A binder at this site on a DUF1857-domain-containing protein from Hypocreales must cover a nonpolar patch while accommodating the polar groups around it. The target's A42, P43, M143 and V146 offer hydrocarbon surface, but beside them lie the charged K139, K142 and K145, and loops whose backbone can form hydrogen bonds. All structures and outcomes here are predictions, with no measured affinity behind them.

Target sequence: MVIINLAFTAPINPAGVSPVLTEAQVWKGLQRKVRKAHEFVAPILKCEVISEEETETGTKVTRQVTFTDGARGDTDAVVKEIVHEFAPTRVDFRQPDGSNIYNIISVDEDGNLLMNYAFEWRHPELDTESEKAKEQREKYSKMAKVAVHGSIDTIRKLVKDGEL

Starting binder, a 68-residue minibinder: MSPEELEEELLEALEEAKEDAKNMSPEEKREAKAELIDILFDVYADNGEGFSFEIFQQFFEMINEVFQ

Co-folded model of the target and the binder:
């Protein structure tokens, strides 16, 4: 079994962007992503919230996400995820296979907001030193960069349009 | 290669895919779709500053439509 761990971080408000996002706006954007993932993640066709409950430590959202990944042989691949929100900074996504995704809003030492996505992908079929494991890690690195920038850009667009 | 040249190449690949898809089996469509999606991710990851996420989403939607 191989577990591929990686993370990607980008500034939320790089120089020259408009509007400048507040921490509260970014957090509301992530909450929207949890419930309307198809607006944020291009492979997702549909996102359905099955249940939502307050817990002692935050909010638990159970959702069903439909993907359009042709590589899986079926355009309606459906994934049920358990999502835990820890306002105002962290969202944890538990995958059905035991993999985990983390979305983290943090602040650098100059007070600038950063978006950090961390991933724990489980691959019981891969060998750590194999060429396939290396190829998969490279693919995940590119996907992480797309996911982080796509989320930031989508949140900024929603704020600009008055929808956040 | 510039982001504009990459965008033009993606559009040309999509036009060829539209024509080719008319004669593809469901399995051939799935494989071609997966290949174009991989290329699109590579292009965005390597050229994100010049290749906006909005353009990425537009191409992704076009790929899905071509291979439905």
């Amino acid at each position: 079994m191989v577990i591929i761990n990686l993370a990607f971080t980008a500034p939320i408000n790089p120089a020259g962007v408009s509007p400048v996002l507040t921490e509260a706006q970014v957090w509301k954007g992530l909450q929207r992503k949890v419930r309307k993932a198809h607006e944020f993640v291009a492979p997702i066709l549909k996102c359905e919230v099955i249940s939502e409950e307050e817990t002692e430590t935050g909010t638990k959202v159970t959702r069903q996400v439909t993907f359009t990944d042709g590589a899986r042989g079926d355009t309606d691949a459906v994934v049920k995820e358990i999502v835990h929100e820890f306002a105002p900074t962290r969202v944890d996504f538990r995958q059905p296979d035991g993999s985990n995704i983390y979305n983290i809003i943090s602040v650098d030492e100059d007070g600038n907001l950063l978006m950090n996505y961390a991933f724990e992908w489980r691959h019981p079929e891969l060998d750590t030193e194999s060429e396939k494991a290396k190829e998969q890690r490279e693919k995940y690195s590119k996907m992480a960069k797309v996911a982080v920038h796509g989320s930031i850009d989508t949140i900024r667009k929603l704020v600009k349009d008055g929808e956040l | 290669m510039s982001p504009e040249e990459l965008e033009e190449e993606l559009l040309e690949a999509l036009e060829e895919a539209k024509e080719d898809a008319k004669n593809m089996s469901p399995e051939e469509k799935r494989e071609a779709k997966a290949e174009l999606i991989d290329i699109l991710f590579d292009v965005y990851a390597d050229n994100g500053e010049g290749f906006s996420f909005e353009i990425f989403q537009q191409f992704f939607e076009m790929i899905n439509e071509v291979f439905q």

The starting design, which meets the target through its second and third helices, is the current lead at the outset. Each mutant is made from the current lead and compared with it, and every swap is in the binder.

The first mutant combines A13K and L36M, both away from the interface, with F56Q, which replaces a helix 3 ring resting on target A42 and V146. Predicted binding is about the same, and the lead stays. Q56 only grazes those residues, while binder F53 gains target E39 and F40, which may compensate.

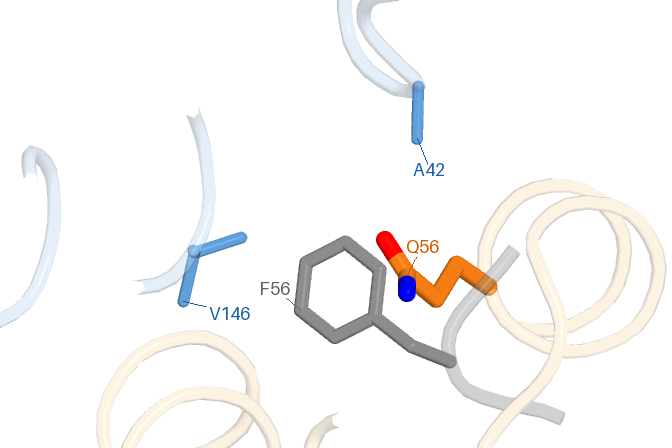
F56Q beside target A42 and V146, with the old side chain gray, the new one orange and target residues blue. Only one of the repeated predictions is pictured each time, with dashes for its possible hydrogen bonds; some don't hold up in repeat predictions, and the text doesn't count them.

F56Q returns with K33M and F53V. In helix 2, K33 brushes target T68; in helix 3, F53 lies against target G150. This set is expected to help greatly and becomes the current lead. M33 rests on target D69, V53 fits against F40, A42 and G150, and Q56 meets A42. Smaller side chains may let helix 3 sit closer, though the gain cannot be assigned to one swap.

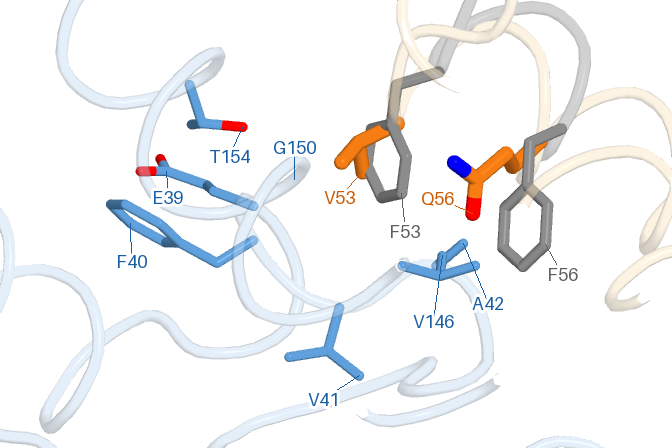
F53V and F56Q near target F40, A42, V146 and G150, with the old binder laid onto the new pose.

Next come D38E, D42S and Q57D. The helix 2 aspartates form salt bridges with target K139 and K142, respectively, while Q57 in helix 3 touches target A42 and hydrogen-bonds to the backbone of target H38. The swaps are expected to hurt badly, and no reliable complex emerges. Serine cannot form a salt bridge, and aspartate cannot donate a hydrogen bond to a backbone carbonyl, so either loss could contribute.

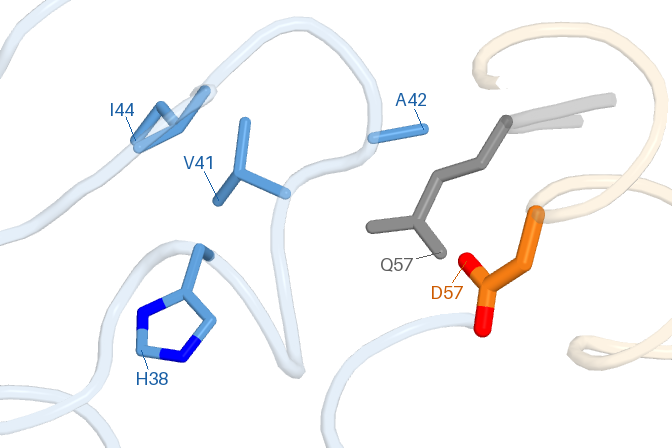
Q57D beside target H38, V41, A42 and I44.

R30M changes an arginine skimming target D69, G70 and G73, and Q57Y replaces the glutamine bonded to the target backbone. Together they are expected to hurt severely, leaving the binder's placement uncertain. A rigid ring may be unable to reproduce glutamine's bond, although losing the arginine could also matter.

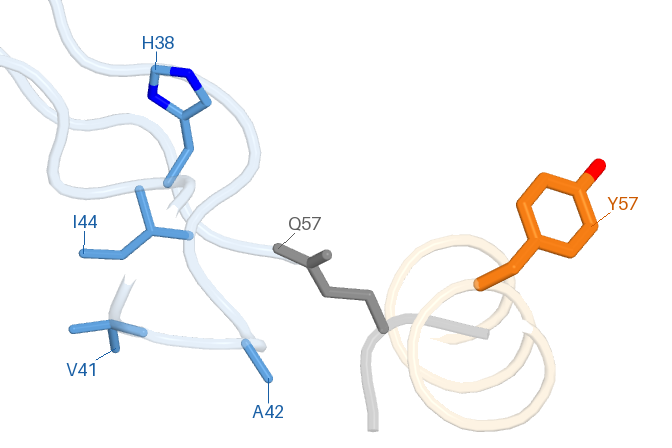
Q57Y near target H38, V41, A42 and I44, with the mutant laid onto the earlier design's pose.

D38W, V53W and N64T alter the partner of target K139, the valine against target F40, A42 and G150, and an asparagine just reaching target T68. A large loss of binding is predicted, with no trustworthy arrangement of the chains. Tryptophan removes the charge at 38 and probably crowds the space at 53.

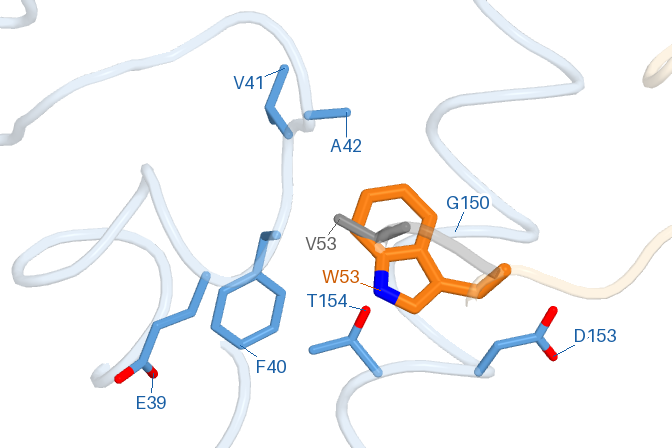
V53W among target F40, A42, G150 and T154.

E31K changes a residue with no lasting target contact, while F41W enlarges the helix 2 ring lying across target P43, M143 and V146. The pair is expected to make little difference and is not kept. W41 covers the same residues, suggesting that this patch accepts either aromatic.

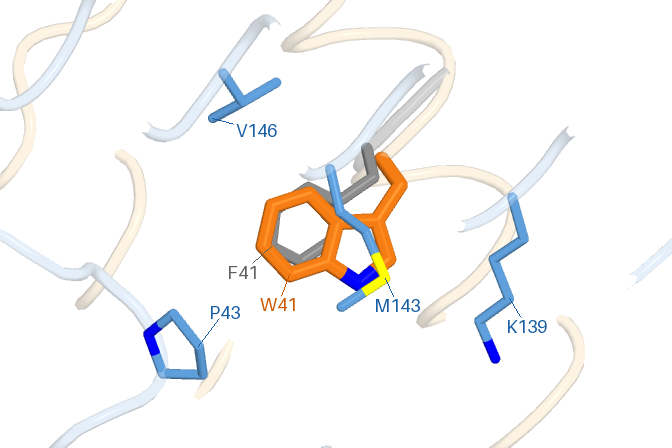
F41W against target P43, M143 and V146.

G48V adds a side chain to the loop between the contacting helices, where glycine makes no steady contact, and Q57R lengthens the residue bonded to target H38. These swaps are expected to help, and both enter the current lead. V48 lies against target K145 and H149, while R57 hydrogen-bonds to the target backbone at H38, V41, A42 and I44. Arginine's reach and multiple donors plausibly suit this loop, but the added nonpolar contact may share the credit.

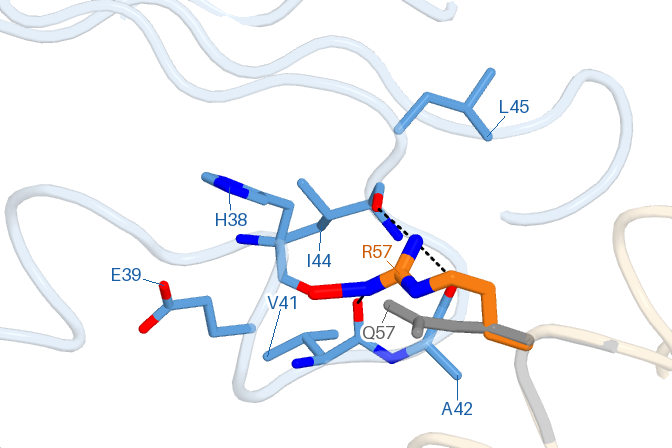
Q57R alongside target H38, V41, A42 and I44.

E61I, in helix 3, and Q68S, at the binder's end, replace residues that do not steadily touch the target. The mutant is expected to hurt binding. Neither new residue reaches the target, and binder A34 loses target G70, but the contacts offer no clear explanation.

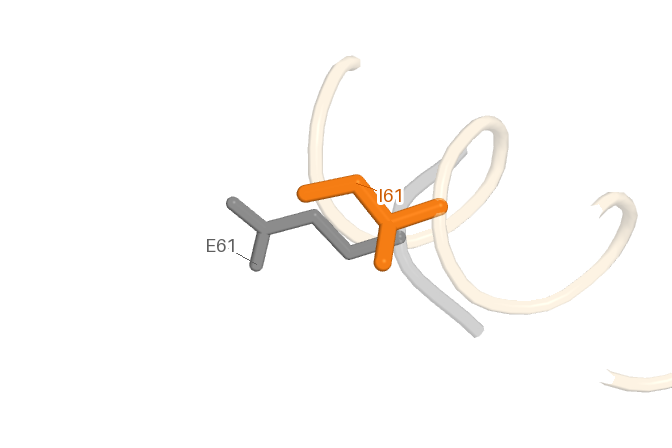
E61I, with no target residue close enough to be drawn.

V53E puts an acid in place of the valine against target F40, A42 and G150, and E54I replaces a glutamate at the fringe of target K157. The prediction is that they hurt heavily, and the complex cannot be modelled with confidence. Burying a charge on this nonpolar surface is a likely cost.

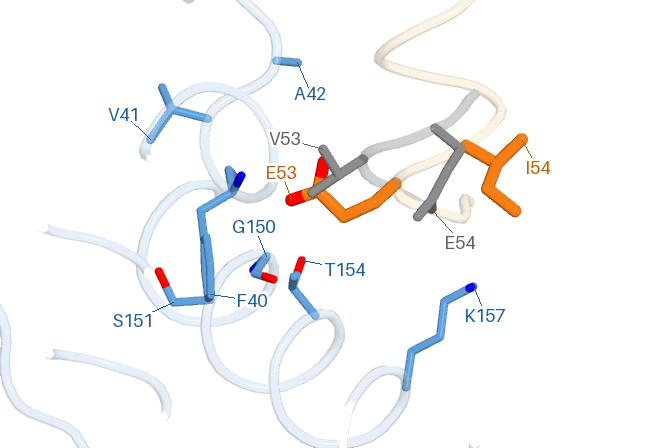
V53E and E54I near target F40, A42, G150 and K157.

In A34H with F41I, the old alanine sits against target G70 and the old ring spans target P43, M143 and V146. This combination is expected to hurt. H34 touches target G70 and G73, while I41 meets K142 and M143 but gives up P43 and V146. Isoleucine seems to lack the breadth that phenylalanine and tryptophan share.

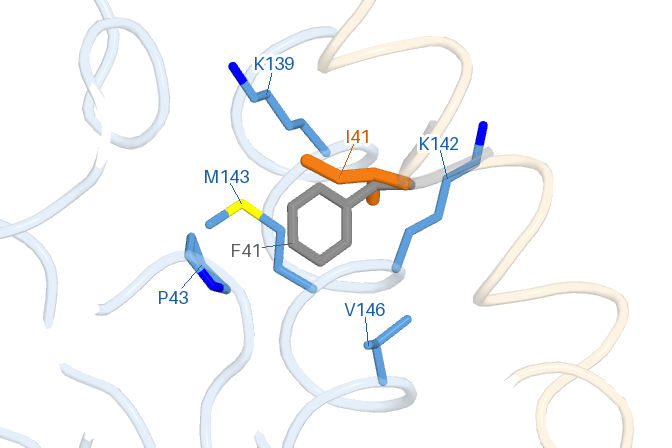
F41I near target P43, K142, M143 and V146.

A34T, Y44F and Q56K change residues resting on target G70, V146 and A42, respectively. Binding is expected to suffer greatly. F44 retains V146, but T34 and K56 only graze the target, and binder V53 loses target F40 and A42. Helix 3 may have been eased out of its seat.

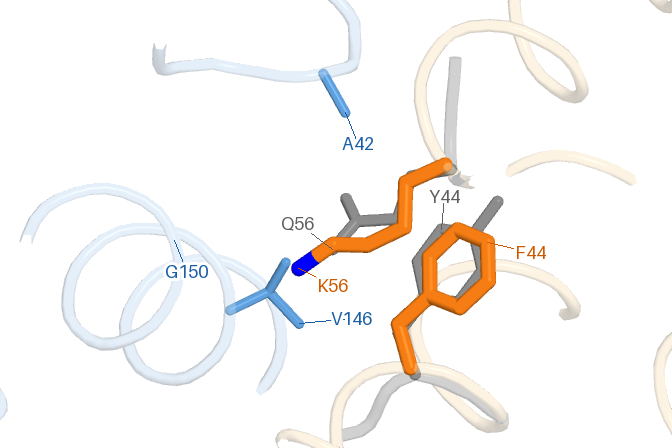
Q56K and Y44F near target A42, V146 and G150.

M33F and I37L reshape the part of helix 2 facing a target loop, where M33 touches D69 and I37 touches G70 and A71. Although both remain nonpolar, they are expected to hurt badly, and no dependable binding position is found. Shape therefore seems to matter here as well as hydrophobicity.

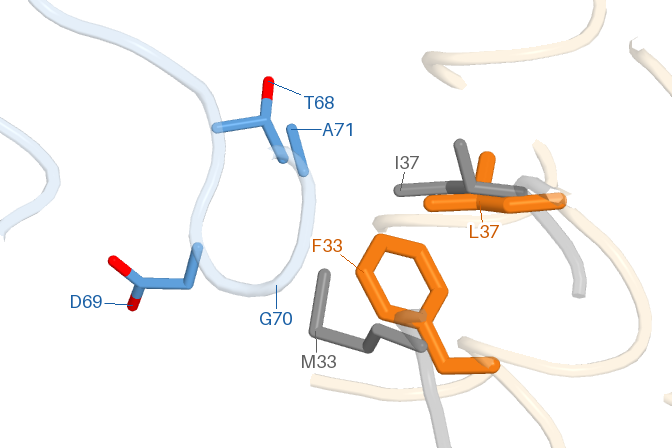
M33F and I37L beside target T68, D69, G70 and A71.

M33W again replaces the methionine on target D69, now with A45L, at a helix 2 alanine that touches target K142 and hydrogen-bonds through backbone to K145. A steep drop in affinity is predicted. The binder adopts a different pose, with W33 off the target and L45 against target H149. Either bulkier residue could prevent the original close approach.

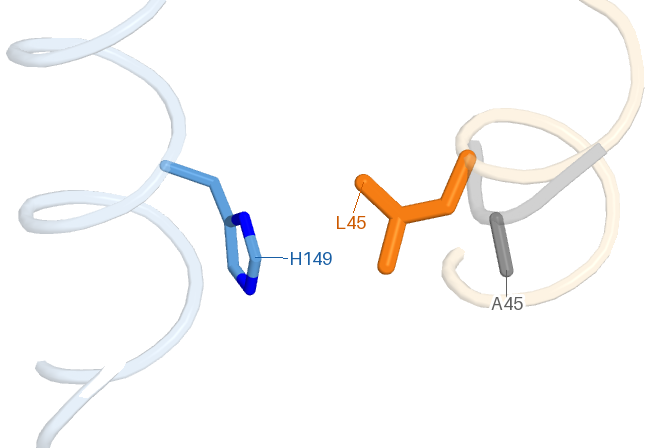
A45L near target H149, with the old binder laid onto the new pose.

A34L and Y44I replace the residues against target G70 and V146. These, too, are expected to hurt. Both contacts survive, and binder R30 gains salt bridges to target D69 and D74, but binder I37 loses target A71 and binder F41 loses V146. The new ion pairs apparently fail to repay the looser packing.

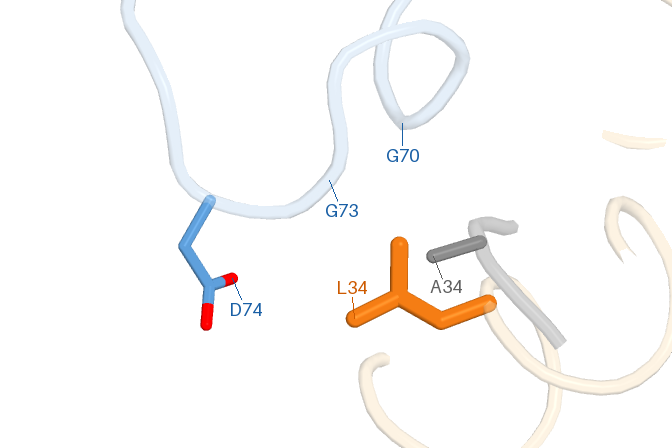
A34L beside target G70, G73 and D74.

A34K lengthens the alanine on target G70, and E54D shortens the acid near target K157. The pair is expected to hurt greatly. K34 keeps G70, reaches G73 and forms a salt bridge with target D74, while D54 still grazes K157. These contacts do not explain the loss, though crowding at 34 is possible.

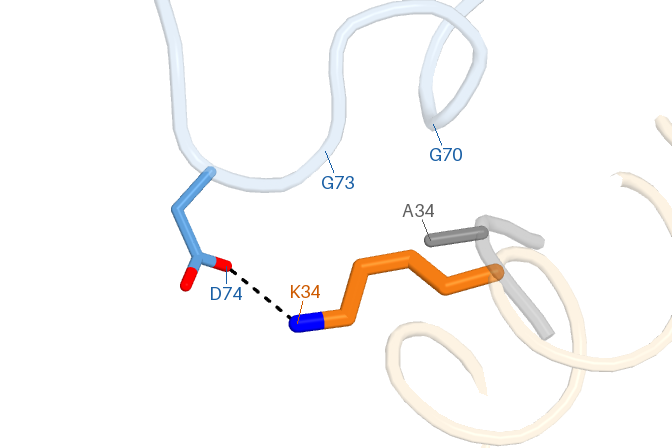
A34K beside target G70, G73 and D74.

F41W and E61I now appear together, replacing the ring on target P43, M143 and V146 and a glutamate without steady contact. They are expected to help, and the mutant becomes the current lead. W41 keeps the ring's partners, I61 reaches target L45, and binder F60 and N64 engage target T68, although binder A34 loses target G70. Neither swap brought a gain in its earlier pairing, so the benefit probably depends on context, perhaps through a shift that seats the end of helix 3.

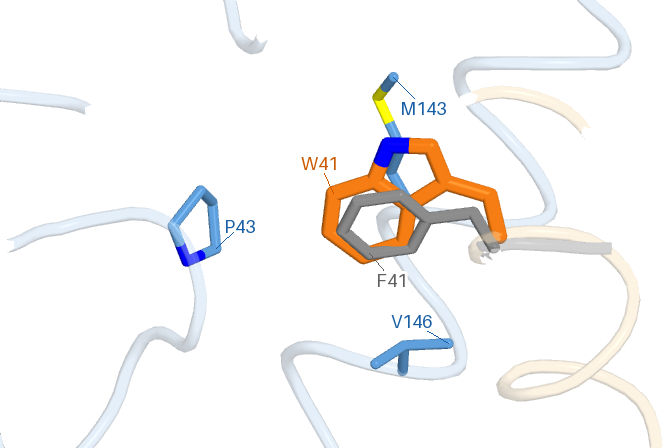
F41W against target P43, M143 and V146.

This last mutant is the best overall, with a confidently modelled interface and far better predicted binding than the start. It carries K33M, F41W, G48V, F53V, F56Q, Q57R and E61I.

Final binder: MSPEELEEELLEALEEAKEDAKNMSPEEKREAMAELIDILWDVYADNVEGFSVEIQRQFFIMINEVFQ

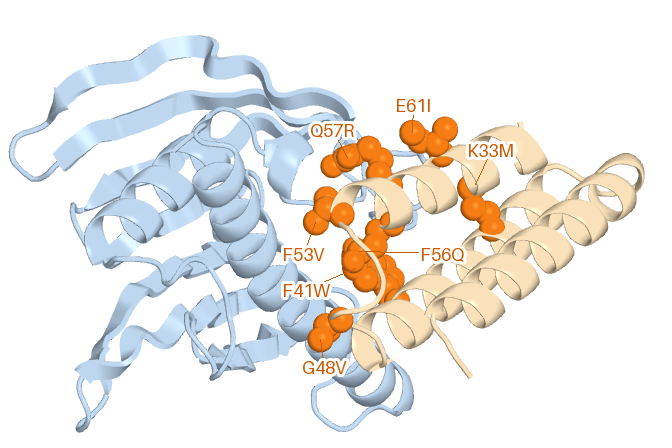
The final complex, with the target pale blue, the binder pale orange and side chains that differ from the start as orange spheres.

The predictions favor a broad aromatic at binder position 41 over target P43, M143 and V146, flanked by aspartates at 38 and 42 for target K139 and K142. They favor a compact nonpolar residue at 53 against target F40, A42 and G150, and a long hydrogen-bond donor at 57 for the target backbone around H38 and I44. Binder Y44, Q56 and F60 complete the central cover, while M33, I37, V48, I61 and N64 hold its edges. Because swaps always came in groups, each preference is an inference. The changes to avoid appear to be extra bulk at binder positions 34 and 45, rings at 33, tryptophan or an acid at 53, and aspartate or tyrosine at 57. Close fit seems to count for more in these predictions than extra salt bridges at the rim.